User: The target is a response regulator receiver domain-containing protein from Alkalimonas.

Target sequence: MTTARVLLLDDDSYMLNAYQRMLRAAPYPCHFEQSCSQARQFLAEHPTELLLIDYLMPEQNGLDFCKGQSAWAMATRCYLLSGMETTSEMQQAVTQGLIQGILTKPITKAELLAFLHQQLS

Starting minibinder: NRRKLTRKEREELFQEMLVLIRIALKQGVPKEDQEELLNSFFDADEMSEDEKEVIKEVVDYVNNQ

Folding the sequences together gives this model.
């Protein structure tokens, strides 16, 4: 049943395609979702170790999405992907443990793979 | 990685690189660094000539709009 260790959520299909290209040879199962509703369903049904989530999404921002984590199948570690400067709201989310940290967009292939290796090995 | 890209594959790659470079442009990345930044999304040893062409097309596009 568990088919992914990492979920990447971003509403921009070309951004997701870029992540898929970066991670096509990654040694970890990765799942990709464009939709917040489908990502919530996936997280509720499948134990997932890491969520990498875009901050600026029109349906629901990434911090607000992570507030639903009590309904997920396990205690998923959440990281925001953000192209903007860290806000006090984001910093408070880290301090409170809602998210584990913030990654700067754009992220290179080498940076993304190194991060996943650090988090999953 | 030596296979020629189809027209659809080139367009998809162009759009993937465009979304990435636009984020970096908002952060002030200078023109001389744009090609290297886009190269960072592939294993440098595995880049095909087609992929190198697309990178140059993206850099040209964003600097000549």
């Amino acid at each position: 049943m568990t088919t992914a260790r990492v979920l990447l959520l971003d509403d921009d299909s070309y951004m997701l395609n870029a992540y898929q290209r970066m991670l096509r040879a990654a040694p970890y199962p990765c799942h990709f979702e464009q939709s917040c509703s489908q990502a919530r369903q996936f997280l509720a049904e499948h134990p997932t170790e890491l969520l990498l989530i875009d901050y600026l999404m029109p349906e629901q921002n990434g911090l607000d999405f992570c507030k639903g984590q009590s309904a997920w199948a396990m205690a998923t570690r959440c990281y925001l992907l953000s192209g903007m400067e860290t806000t006090s709201e984001m910093q408070q989310a880290v301090t409170q443990g809602l998210i584990q940290g913030i990654l700067t967009k754009p992220i290179t292939k080498a940076e993304l793979l190194a991060f996943l290796h650090q988090q999953l090995s | 990685n030596r296979r020629k890209l189809t027209r659809k594959e080139r367009e998809e790659l162009f759009q993937e690189m465009l979304v990435l470079i636009r984020i970096a442009l908002k952060q002030g990345v200078p023109k001389e660094d744009q090609e290297e930044l886009l190269n960072s999304f592939f294993d440098a040893d595995e880049m095909s000539e087609d992929e190198k062409e697309v990178i140059k097309e993206v850099v040209d596009y964003v600097n000549n709009q």

Reply: All structures and binding outcomes here come from computed predictions, not measurements.

User: What does p.Leu13Trp do to the binder?

Reply: It is predicted to bind worse. In the binder's first helix, Trp13 rests against target Arg21 as leucine does, but binder Leu20 loses target Met22 and other nearby contacts rearrange. The bulky ring may disturb the fit, so the starting design stays the baseline.

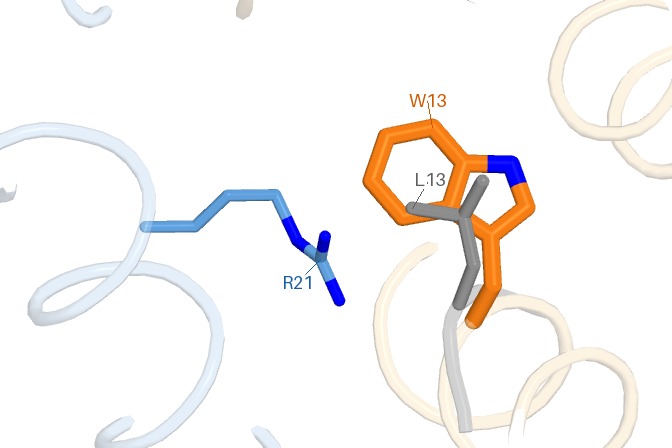
The p.Leu13Trp edit beside target Arg21, with the old side chain gray, the new one orange and target residues blue. Here and below, any dashes link polar atoms that lie close in one sampled model; the text follows the consensus of the predictions, so the two can differ.

User: And p.Glu16Val, in the same helix?

Reply: Predicted affinity falls. Binder Glu16 lies against target Tyr14, Asn17 and Ala18 and forms a salt bridge with Arg21. Valine keeps the packing but cannot pair with a charge, which probably explains the loss.

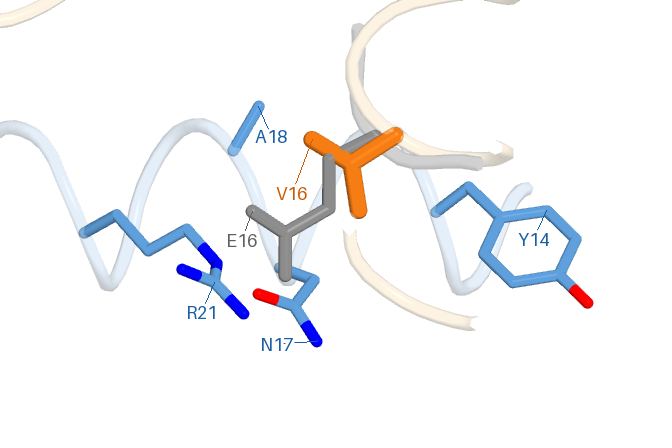
The p.Glu16Val edit with target Tyr14, Asn17, Ala18 and Arg21.

User: What about p.Glu16Pro?

Reply: The calculation strongly disfavors it, and the binder can no longer be placed reliably. Proline removes the charge that pairs with target Arg21 and, lacking a backbone amide hydrogen, may also distort the helix.

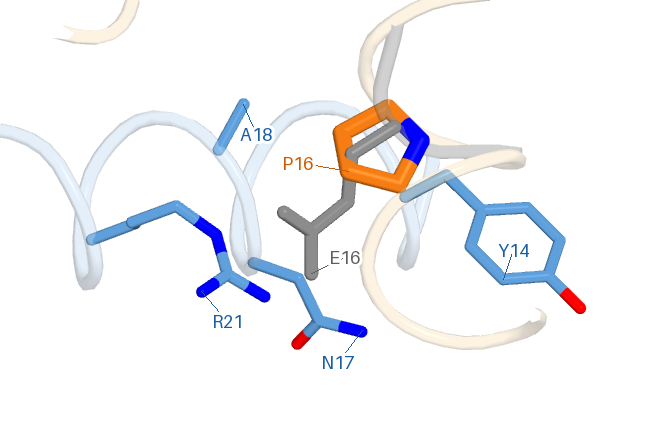
The p.Glu16Pro variant laid onto the baseline pose, with target Tyr14, Asn17, Ala18 and Arg21.

User: How does p.Leu37Arg fare?

Reply: It is expected to hurt badly. Leu37, in the binder's second helix, has no lasting contact with the target, yet arginine leaves the binding mode uncertain. The contacts do not explain this, though leucine may support the binder's own packing.

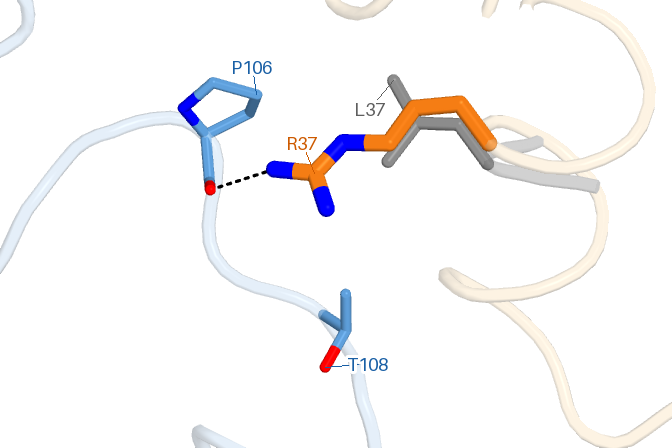
The p.Leu37Arg edit with target Pro106 and Thr108.

User: What happens with p.Glu16Met?

Reply: This edit is disfavored by the calculation. Methionine covers target Tyr14, Asn17 and Ala18 but gives up the salt bridge to Arg21. Binder Glu51 pairs with that arginine instead, apparently without compensating. Length without charge seems insufficient at position 16.

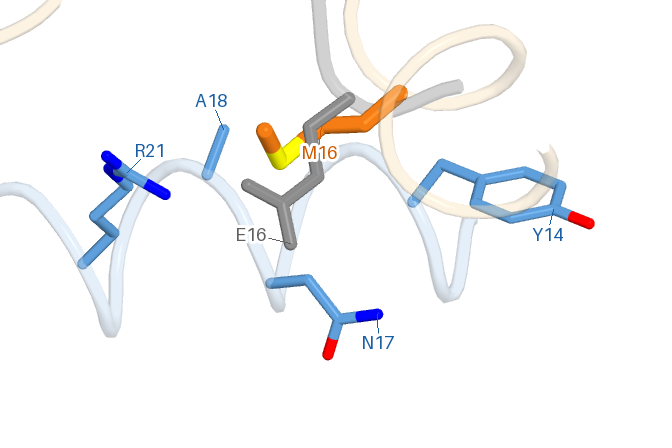
The p.Glu16Met edit with target Tyr14, Asn17, Ala18 and Arg21.

User: And p.Gln27Leu?

Reply: Predicted affinity falls sharply. Gln27, in the binder's first helix, hydrogen bonds to the backbone of target loop residues Gly83 and Lys105. Leucine's side chain cannot make such bonds and only grazes those residues and Pro106. This spot appears to need a polar partner.

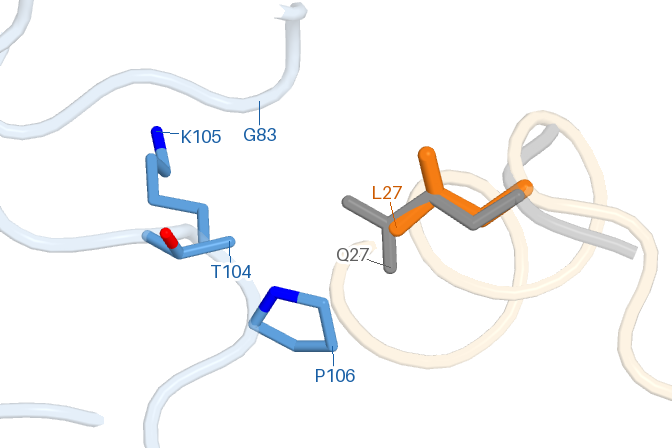
The p.Gln27Leu edit with target Gly83, Thr104, Lys105 and Pro106.

User: What does p.Ser40Lys do?

Reply: It is predicted to bind better and becomes the baseline. In the binder's second helix, lysine lies against target Thr108 as serine does, while the backbone hydrogen bond to target Lys109 passes from position 40 to Phe41. Binder Phe41 also leaves target Met22, and binder Asp43 loses its salt bridge to Lys109. The helix may be seated more favorably, but the contacts show no clear cause.

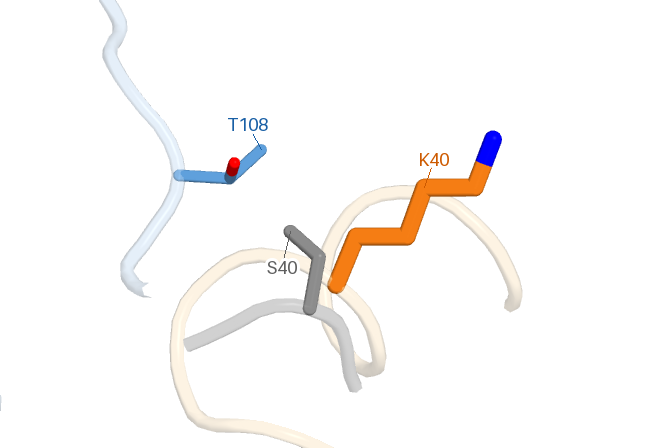
The p.Ser40Lys edit beside target Thr108.

User: How about p.Leu37Phe?

Reply: The calculation disfavors it heavily. Where binder Leu37 sits without regularly touching the target, phenylalanine yields no dependable pose. Since arginine has the same effect, leucine's size and shape may matter as well as its hydrophobicity.

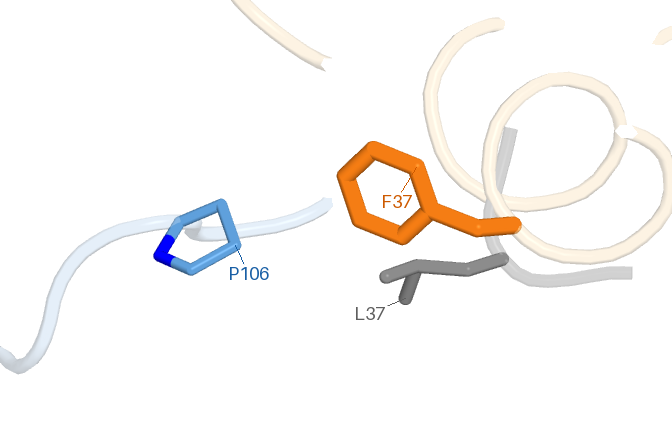
The p.Leu37Phe edit with target Pro106.

User: And p.Asp43Gly?

Reply: Predicted affinity rises, and this edit joins p.Ser40Lys in the baseline. By now Asp43, in a binder loop, only brushes target Lys109, as does glycine. Binder Lys40 loses target Thr108 and binder Phe41 loses target Ile107, so added contact is not the explanation. Glycine may let the loop adopt a less strained shape.

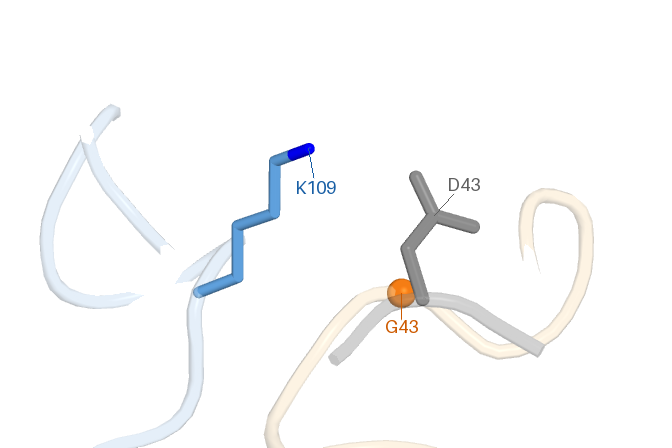
The p.Asp43Gly edit beside target Lys109.

User: What comes of p.Leu13Glu?

Reply: It is predicted to bind much worse. Binder Leu13 leans on target Arg21, and although glutamate could in principle pair with arginine, the model finds no convincing placement. Together with the tryptophan trial, this suggests a preference for a medium-sized nonpolar side chain.

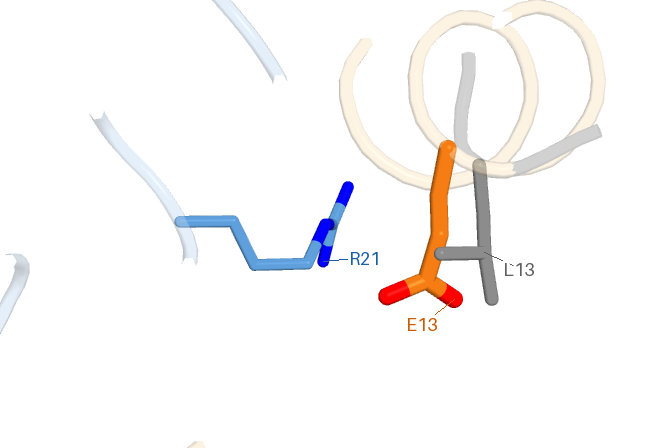
The p.Leu13Glu variant laid onto the baseline pose, with target Arg21.

User: What about p.Glu46Asp?

Reply: Predicted affinity is essentially unchanged, so the baseline keeps glutamate. In the baseline, binder loop residue Glu46 forms a salt bridge with target Lys109, and aspartate preserves it. Binder Ala24 and Lys40 regain target Pro106 and Thr108, respectively, to no evident benefit. Either acid seems able to reach this lysine.

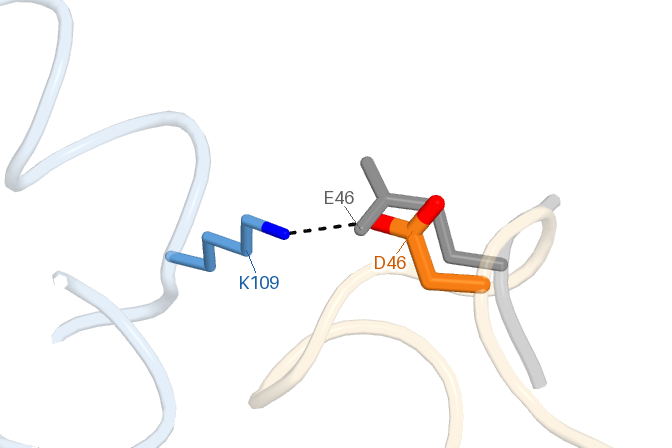
The p.Glu46Asp edit beside target Lys109.

User: And the same substitution in the first helix, p.Glu16Asp?

Reply: That is expected to hurt greatly. Binder Glu16 packs against target Asn17 and Ala18 while pairing with Arg21, but aspartate gives no trustworthy pose. It keeps the charge on a shorter side chain that suits helices less well, so reach or helix stability probably matters too.

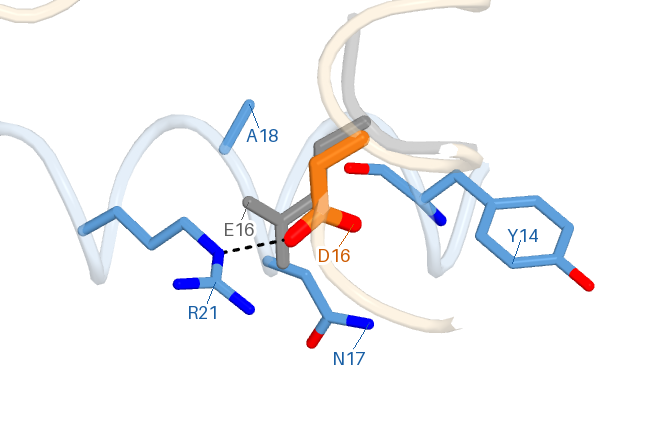
The p.Glu16Asp edit with target Tyr14, Asn17, Ala18 and Arg21.

User: How does p.Glu16Ile compare?

Reply: Predicted affinity drops steeply. Isoleucine touches target Tyr14 in place of glutamate's contacts with Asn17, Ala18 and Arg21. Binder Leu13, Val19 and Leu20 also lose contacts, despite gains at Glu12 and Phe41. Glutamate's combination of charge and length may be what positions this helix.

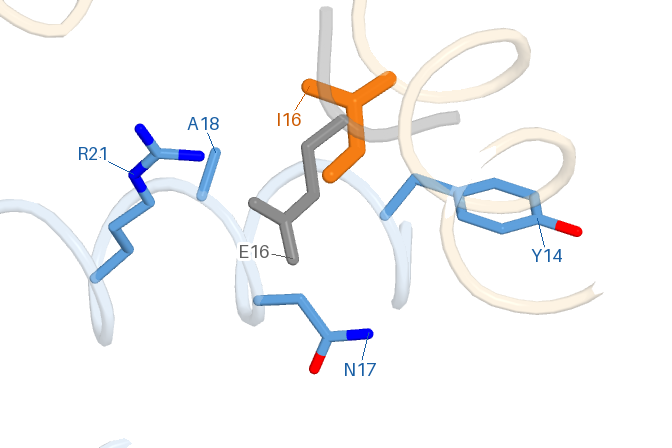
The p.Glu16Ile edit with target Tyr14, Asn17, Ala18 and Arg21.

User: What does p.Glu51Ile do?

Reply: It is strongly disfavored by the calculation. Glu51, in the binder's third helix, makes only a glancing contact with target Arg21, yet isoleucine leaves the docking uncertain. So faint a contact hardly explains this, although a negative charge near the arginine could matter.

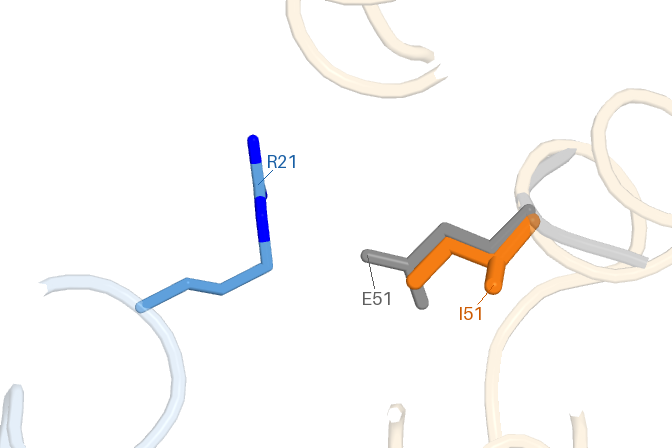
The p.Glu51Ile variant laid onto the baseline pose, with target Arg21.

User: What about p.Leu37Phe now that the baseline carries Gly43?

Reply: It is again predicted to bind worse, though less severely. This time there is a pose, and Phe37 reaches target Pro106, which leucine does not steadily touch. Despite some other gains, binder Leu20 loses target Ala18 and Met22, and binder Gln27 loses its hydrogen bond to the target's Lys105 backbone. The larger side chain may displace more useful interactions.

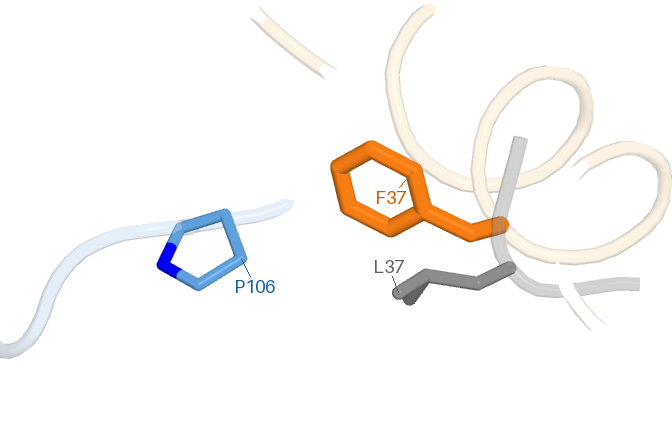
The p.Leu37Phe edit beside target Pro106.

User: And p.Glu12Gln?

Reply: The calculation is about neutral, and the baseline stands. Glu12, in the binder's first helix, has no consistent target partner, whereas glutamine lies against target Tyr14. Neither that contact nor the lost charge seems to matter much.

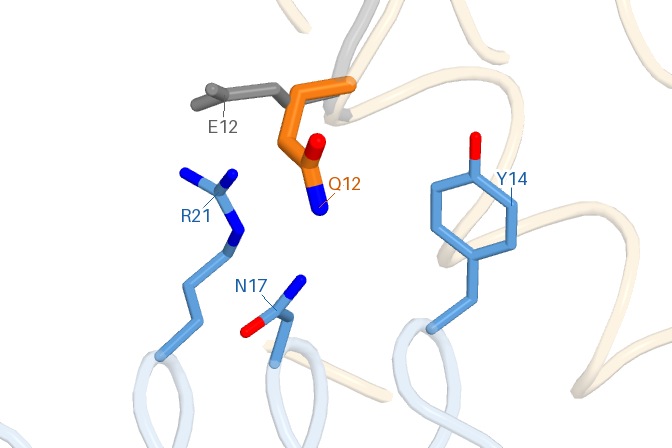
The p.Glu12Gln edit with target Tyr14, Asn17 and Arg21.

User: Which design is best overall?

Reply: The one carrying p.Ser40Lys/p.Asp43Gly is predicted to bind far better than the start, and its interface is modelled with confidence.

Final sequence: NRRKLTRKEREELFQEMLVLIRIALKQGVPKEDQEELLNKFFGADEMSEDEKEVIKEVVDYVNNQ

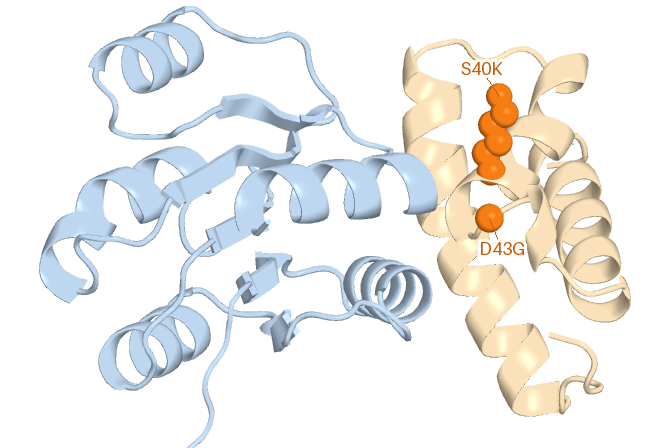
The whole final complex, with the target pale blue, the binder pale orange and the p.Ser40Lys/p.Asp43Gly positions as orange spheres.

User: What does this target want from a binder?

Reply: The predictions favor nonpolar packing flanked by well-placed polar groups. Binder Val19, Leu20, Ile23, Phe41 and Phe42 together cover a surface that includes target Tyr14, Met15, Ala18, Met22 and Pro106, though no trial edits them. At target Arg21, the calculation prefers leucine at binder position 13 and glutamate at 16, supplying both charge and reach. The target's Gly83 and Lys105 backbone appears to need a hydrogen-bonding side chain such as binder Gln27. Target Lys109 pairs with the backbone of binder Phe41 and with either acid at binder position 46.

Within the binder, lysine at 40 and glycine at 43 are favored, perhaps for their effect on backbone placement. The predictions argue against bulk or acid at 13, nonpolar or shorter residues at 16, and leucine at 27. They also disfavor every tested replacement of Leu37 and Glu51, even though those residues have little direct contact with the target.